Mutation trials on a minibinder for a DUF4476 domain-containing protein

The target is a DUF4476 domain-containing protein from Bacillota.

Target sequence: MKRLIFPSIFLLCVGLAYSHTFPFGADPESRIIQNLNYIENMYFKHLSPHERREAVKIMNETKELVVGLTSGPVYHHSIMGEEAFIILYNNVKNEISDSAKTKLIQKSLGNGKITCSQLGKLVALYKFDNRREELIKSVADKILDPVNIEVVLQHFDSSIKREQLRDFFSKVKLVN

Starting binder sequence: SRRRLRELYIDAMEEIDQQLDNAEEEEEEEEDDDDDDDEARRRRRRRIAILRRMKRALAGMSNIIAIAAARL

Backbone model:
């Protein structure tokens, strides 16, 4: 069968120090995130509630560490790096109004991606749940790891709002 | 299927291992240049430390993967 032939294994083994520019796959960090998201989305339903909570902690830690691998254009062009995030965080902290904070975040993020860990830190700078909700909905399509939304929701004061947002993000499909 | 679940987990672990091997090889190539770029050296070592932590964290999930596979 033609689809079972692996001539590309020889290419991978011999000459791939500089051949990742080919369109054959996503970058390695994105593949790790994609695999982990698929596992969590498709298979964690078979775990008990306690087992699931422990597994999600590991998933969150691993995804946060992937963000920490930023070294600029070589690593992930679309993911905000830690140094850029620290600058953004401090600028947002110095904005007086929550509306201005949201506009600054949207402008700085652009078409890039943000983790739930990063978003949670920004949300913690806000004073009111309705403004926190406005922020996370405005960047919902840019969240790299939406399954980890509890890291963000913990900063909400209202348990009713947390439940509403949990349901909202349960309907967000994994991008990859 | 149990095989697909294990393959996805193993693929993630193998990618982390490959990146760690590459990063360690790159640090070994930093040979005797007296004008050290301390920032670049710290960045490379930080990357290695992060990759090792990722490997440890994800390896801790192997029992959870086995439990999920048994219940498919």
């Amino acid at each position: 069968m033609k689809r079972l032939i692996f001539p590309s294994i020889f290419l991978l083994c011999v000459g791939l120090a500089y051949s990742h520019t080919f369109p054959f796959g996503a970058d390695p960090e994105s593949r790790i995130i994609q695999n982990l998201n698929y596992i969590e989305n498709m298979y964690f339903k078979h775990l008990s509630p306690h087992e699931r909570r422990e597994a999600v902690k590991i998933m969150n830690e691993t995804k946060e560490l992937v963000v920490g691998l930023t070294s600029g254009p070589v690593y992930h062009h679309s993911i905000m790096g830690e140094e850029a995030f620290i600058i953004l965080y401090n600028n947002v902290k110095n904005e007086i109004s929550d509306s201005a904070k949201t506009k600054l975040i949207q402008k700085s993020l652009g078409n890039g991606k943000i983790t739930c860990s990063q978003l949670g830190k920004l949300v913690a700078l806000y004073k009111f749940d309705n403004r926190r909700e406005e922020l996370i909905k405005s960047v919902a399509d840019k969240i790299l790891d939406p399954v980890n939304i509890e890291v963000v929701l913990q900063h909400f004061d209202s348990s009713i709002k947390r439940e509403q947002l949990r349901d909202f993000f349960s309907k967000v499909k994994l991008v990859n | 299927s149990r095989r697909r679940l294990r393959e996805l987990y193993i693929d993630a672990m193998e990618e982390i291992d490959q990146q760690l091997d590459n990063a360690e090889e790159e640090e070994e190539e930093e040979e005797d240049d007296d004008d050290d770029d301390d920032e670049a050296r710290r960045r490379r070592r930080r990357r290695i430390a992060i990759l090792r932590r990722m490997k440890r964290a994800l390896a801790g999930m192997s029992n959870i993967i086995a439990i999920a596979a048994a219940r498919l």

All structures and binding effects here are computed rather than measured, so they may be mistaken.

Trial 1. The Q19M/M61L variant looks like a better binder than the starting design in the predictions. On the binder's first helix, Met19 keeps glutamine's contact with target Pro28 and also reaches Glu29. On the second helix, Leu61 rests against target Ala55 and Ile58, where methionine touched Ile58 and Met59. Binder Arg53 also gains a salt bridge to target Glu61. Improved hydrophobic fit is plausible at either mutated site, and the pair becomes the current lead.

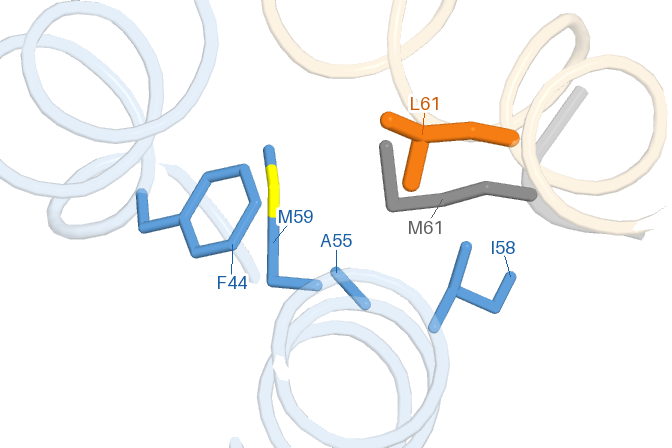
M61L among target Phe44, Ala55, Ile58 and Met59, with the old side chain gray, the new one orange and target residues blue. The close-ups each come from a single predicted structure, whose polar contacts are dashed; the text follows the consensus of the predictions, so the two can differ.

Trial 2. For I64F, the one-word prediction is "better". Isoleucine at this second-helix position touches target Leu47, Glu54 and Ala55, and phenylalanine adds Glu51 and Ile58. The broad ring probably covers this patch more fully, outweighing the loss of binder Arg53's salt bridge. Phe64 is carried forward.

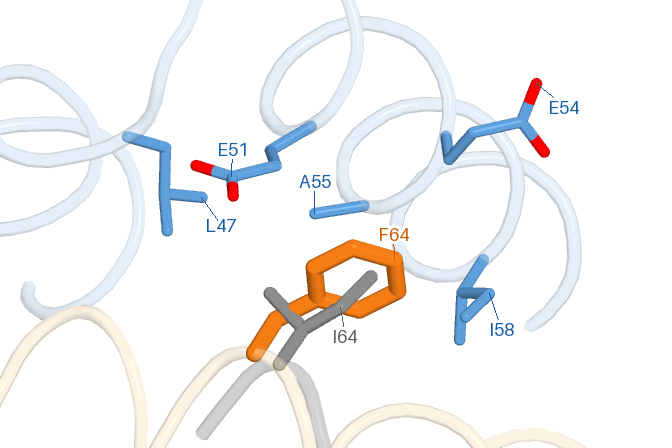
I64F beside target Leu47, Glu51, Glu54, Ala55 and Ile58.

Trial 3. The D11E/L58F variant is expected to bind less tightly than the current lead. Binder Asp11 only grazes target Asn35, and glutamate finds no lasting partner. On the second helix, Phe58 keeps leucine's contact with target Leu36 and adds Thr62. The ring may be too bulky here despite its extra reach, but the contacts do not explain the decline. Neither mutation is kept.

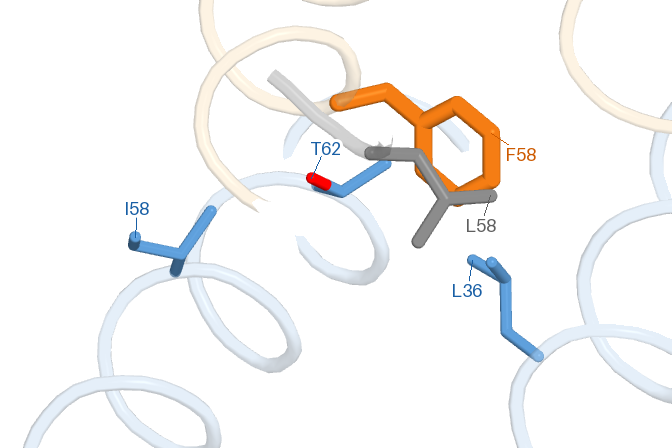
L58F with target Leu36, Ile58 and Thr62.

Trial 4. L58W/R71T versus the current lead, in predicted binding: a large advantage to the lead. Binder Leu58 lies against target Leu36, while Arg71, at the end of the second helix, hydrogen-bonds to the backbone of target His46 and pairs with Glu51. The variant cannot be placed reliably on the target, so its contacts are unknown. Crowding by tryptophan would fit the Phe58 result, though this trial cannot separate the mutations. Both are dropped.

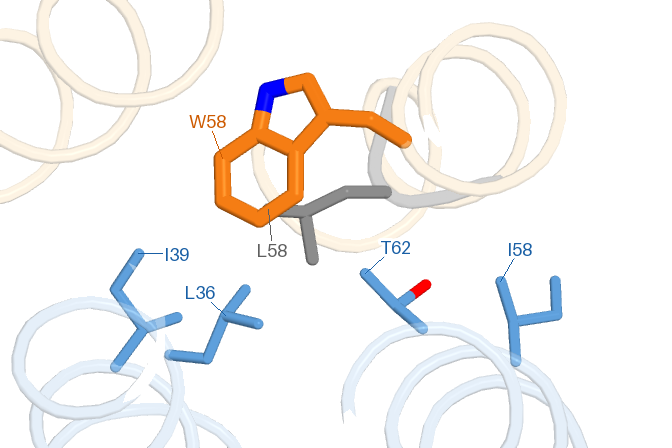
L58W with target Leu36, Ile39, Ile58 and Thr62.

Trial 5. Here S1E/L8V lowers predicted binding. At the binder's N-terminus, Glu1 hydrogen-bonds to target Tyr43, as serine did through its backbone. On the first helix, Val8 still touches target Asn35, Tyr38 and Ile39 but lacks leucine's backbone hydrogen bond to Asn35. Binder Ile50 also loses target Gly68, and binder Ala57 loses target Glu61. Valine may fit this surface less well than leucine, although the new charge could contribute. The lead is unchanged.

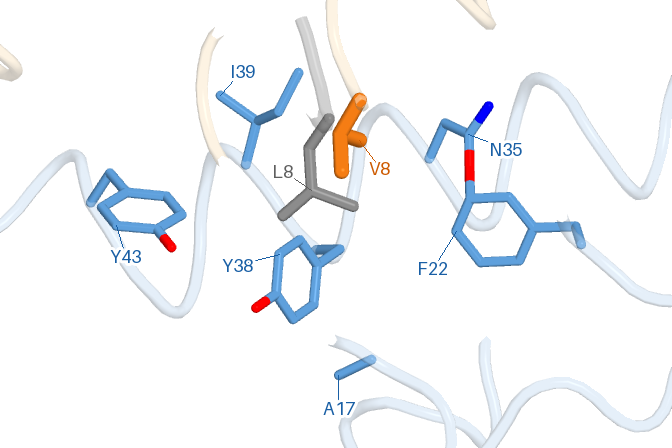
L8V near target Asn35, Tyr38, Ile39 and Tyr43.

Trial 6. Here L5N/E14H is examined, and modelled binding is greatly diminished. Binder position 14 makes no stable contact with either side chain. Leu5, also on the first helix, sits against target Ile39 and Tyr43, whereas asparagine meets Tyr38, Met42 and Tyr43. The binder shifts, bringing its Ile65 onto target Ile39 and its Ala68 onto Tyr43, while its Glu15 leaves target Pro28. A polar amide on a hydrophobic patch is the likelier cause, though it is not tested alone. The pair is discarded.

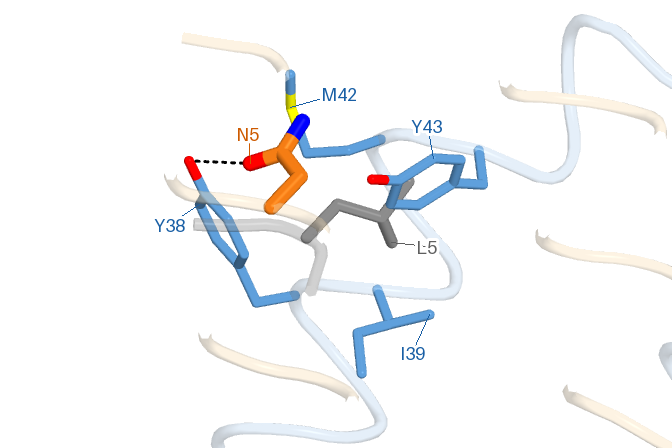
L5N among target Tyr38, Ile39, Met42 and Tyr43.

Trial 7. The Y9L/R71W variant looks, as modelled, like a far worse binder than the current lead. Binder Tyr9 only brushes target Ile39 from the first helix, while Arg71 engages target His46 and Glu51. No dependable complex emerges for the variant. Tryptophan may be hard to accommodate, or tyrosine may support the binder's own fold, but the contacts cannot decide this. Neither mutation is retained.

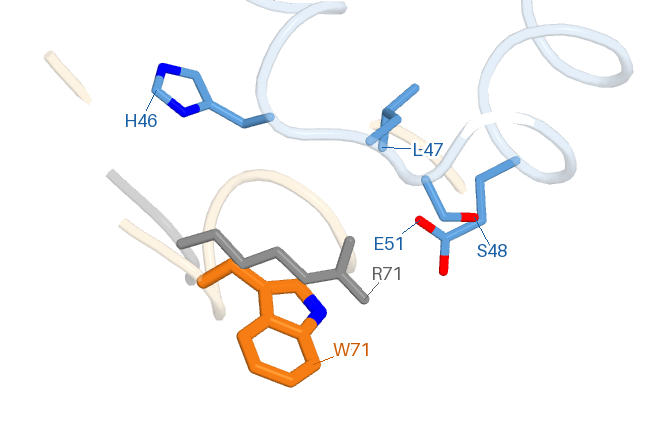
R71W near target His46, Leu47, Ser48 and Glu51, with the variant overlaid on the earlier design's pose.

Trial 8. Summed up briefly, the prediction for L51F/M54Q is "far worse". On the binder's second helix, Leu51 touches target Leu69, and Met54 lies across target Leu65, Val66 and Leu69. The variant's position on the target is uncertain. Burying glutamine's amide against these nonpolar side chains would probably be costly, and phenylalanine may add crowding. The current lead stands.

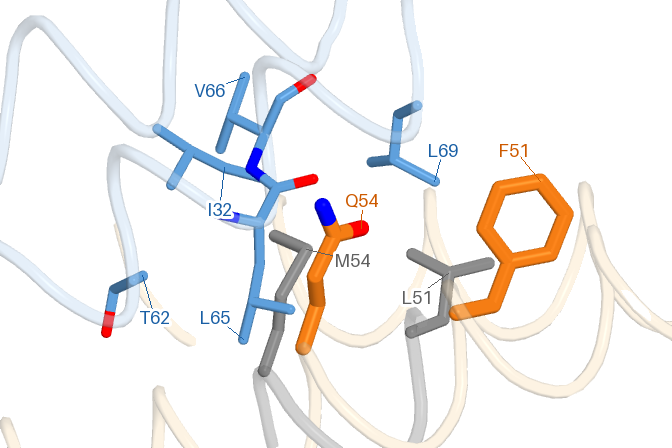
L51F/M54Q near target Leu65, Val66 and Leu69, with the variant overlaid on the earlier design's pose.

Trial 9. The E14S/A57I variant is expected to bind about as well as the current lead. Binder position 14 still has no steady partner. On the second helix, Ile57 keeps alanine's contact with target Glu61 and adds Ile58, while binder Leu61 picks up target Phe44. The added packing brings no clear benefit, for reasons the contacts do not reveal, and the pair is not adopted.

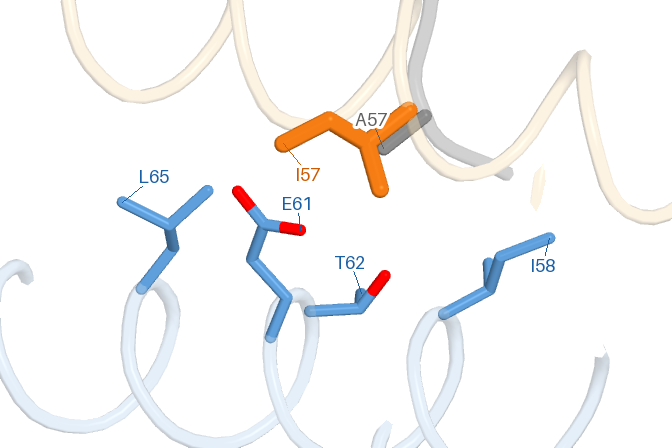
A57I beside target Ile58, Glu61, Thr62 and Leu65.

Trial 10. M54Y versus the current lead, in computed binding: a large advantage to the lead. With tyrosine replacing the methionine that covers target Leu65, Val66 and Leu69, the binder finds no convincing placement. This single mutation shows that position 54 is sensitive in its own right. A rigid ring with a polar tip probably suits the patch less well than an aliphatic chain, and it is rejected.

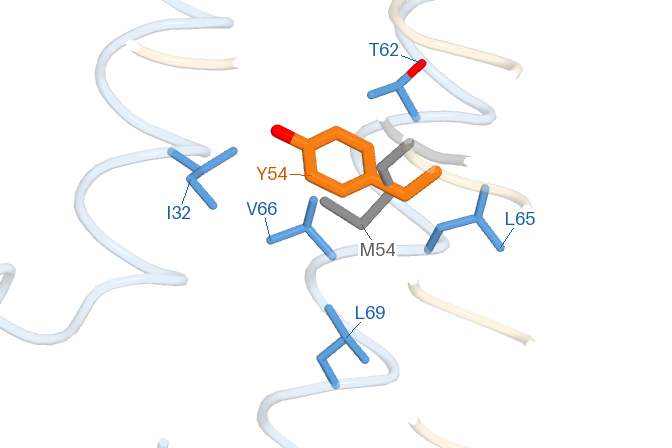
M54Y with target Ile32, Thr62, Leu65, Val66 and Leu69.

Trial 11. Here R4E/M54I raises predicted binding. Early in the binder's first helix, Arg4 only skims target Tyr43 and Val147, whereas Glu4 lies against Tyr38 and Tyr43 and hydrogen-bonds to both. A carboxylate is a natural acceptor for tyrosine hydroxyls. Ile54 preserves the contacts with target Leu65, Val66 and Leu69 using a less flexible nonpolar chain, and binder Leu58 moves from target Leu36 to Thr62. Either mutation could supply the gain, and both join the current lead.

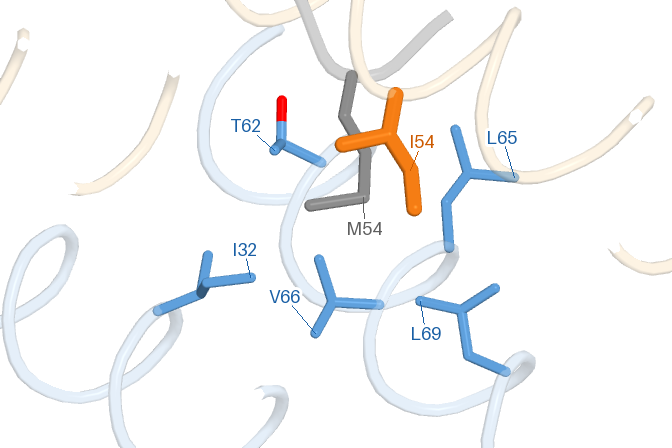
M54I with target Ile32, Thr62, Leu65, Val66 and Leu69.

Trial 12. Here A57L/A68I is examined, and predicted binding is enhanced. Binder Ala57 touches target Thr62 in the current lead, and leucine extends this to Ile58 and Glu61. Further along the second helix, Ala68 hardly reaches the target, while isoleucine settles against its Tyr43, Phe44, His46 and Leu47. The larger side chains probably fill unused space, outweighing some lost packing nearby. The tie in trial 9 hints that position 68 matters more, without proving it. Both mutations are kept.

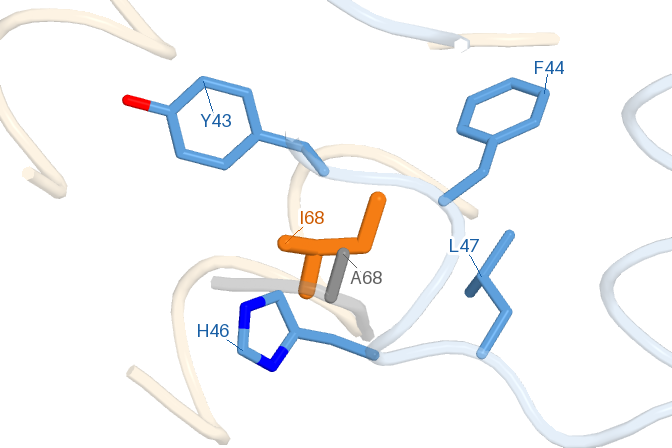
A68I beside target Tyr43, Phe44, His46 and Leu47.

Trial 13. The L8M/I68E variant looks like a worse binder than the current lead in the predictions. Binder Met8, like valine earlier, keeps leucine's packing partners but loses the backbone hydrogen bond to target Asn35. Glu68 hydrogen-bonds to target His46 but gives up Phe44 and Leu47, and binder Leu72 loses His46. A charged group seems a poor exchange for that hydrophobic packing, though either mutation may be responsible. Both are set aside.

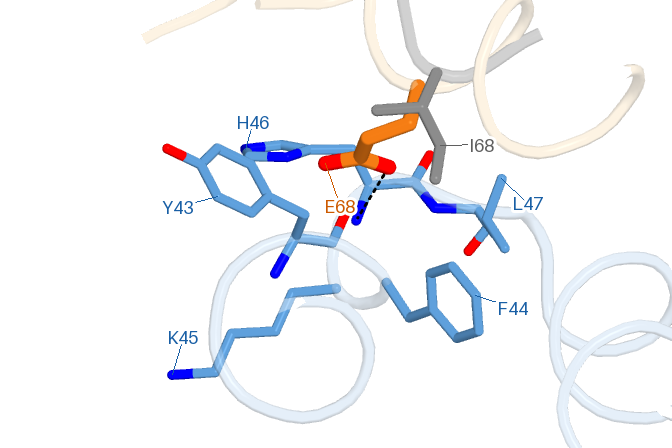
I68E beside target Tyr43, Phe44, Lys45, His46 and Leu47.

Trial 14. In a word, the prediction for R71G is "neutral". Glycine loses arginine's hydrogen bond to target His46 and its salt bridge with Glu51, while binder Ile67 regains contact with Glu51. Those polar links may be worth little because water competes for them. The large losses in trials 4 and 7 therefore probably reflect the incoming residues or the accompanying mutations more than the removal of arginine. The lead keeps Arg71.

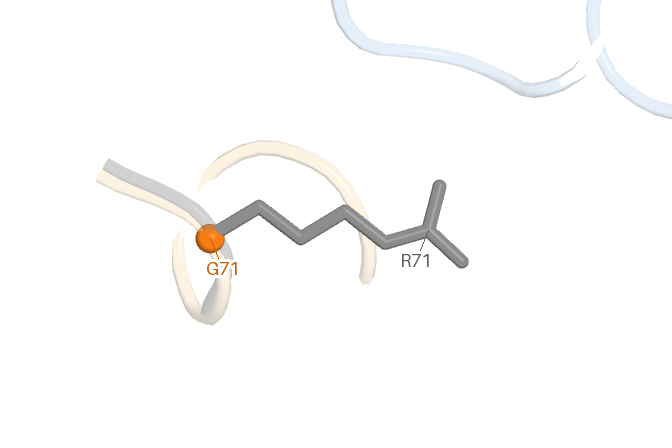
R71G with the old binder overlaid on the new pose and no target residue near enough to draw.

Trial 15. The E15R/E39L variant is expected to bind about as well as the current lead. Binder position 39, on the second helix, has no lasting target contact in either form. On the first helix, Arg15 replaces glutamate's salt bridge to target Arg31 with a close approach of like charges, yet packs against Arg31 and still touches Ile32. Binder Asp11 gains a hydrogen bond to target Asn35. That may compensate, or the salt bridge may simply contribute little. Neither mutation is carried forward.

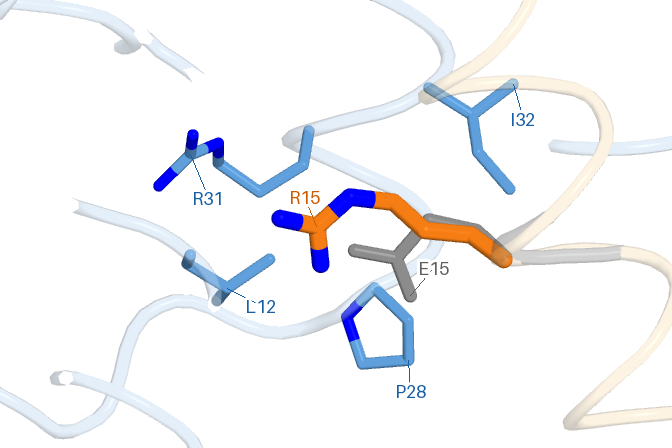
E15R near target Pro28, Arg31 and Ile32, with the old binder overlaid on the new pose.

The best design is the lead from trial 12. It carries R4E/Q19M/M54I/A57L/M61L/I64F/A68I, has a confidently modelled interface, and is predicted to bind far better than the starting design.

Final binder sequence: SRRELRELYIDAMEEIDQMLDNAEEEEEEEEDDDDDDDEARRRRRRRIAILRRIKRLLAGLSNFIAIIAARL

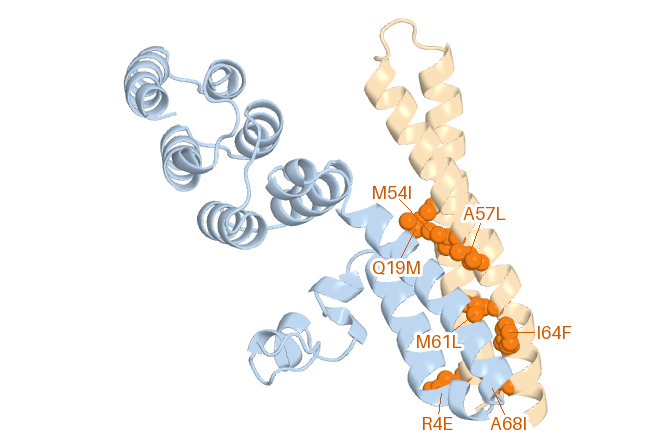
The final complex, with the target pale blue, the binder pale orange and side chains that differ from the start as orange spheres.

The predictions favor a binder whose second helix lays a continuous hydrophobic stripe along the target's helices. Position 54 suits an aliphatic side chain against target Leu65, Val66 and Leu69, and leucines at 57, 58 and 61 cover the surface around target Ile58 and Thr62. Position 64 benefits from phenylalanine beside target Leu47 and Ala55, the only gain traced to a single mutation. Position 68 suits isoleucine against target Tyr43, Phe44 and Leu47. On the first helix, the favored design has glutamate at 4 for target Tyr38 and Tyr43, leucines at 5 and 8 over target Ile39, and methionine at 19 by target Pro28.

The clearest thing to avoid is tyrosine at binder position 54. Polar replacements at 5, 54 and 68, aromatic rings at 58, and valine or methionine at 8 also appear in designs with weaker predicted binding, as does Y9L/R71W, though that evidence comes from paired mutations. The salt bridges from binder positions 15 and 71 look dispensable, so the predictions put well-fitted nonpolar packing ahead of these charge pairs.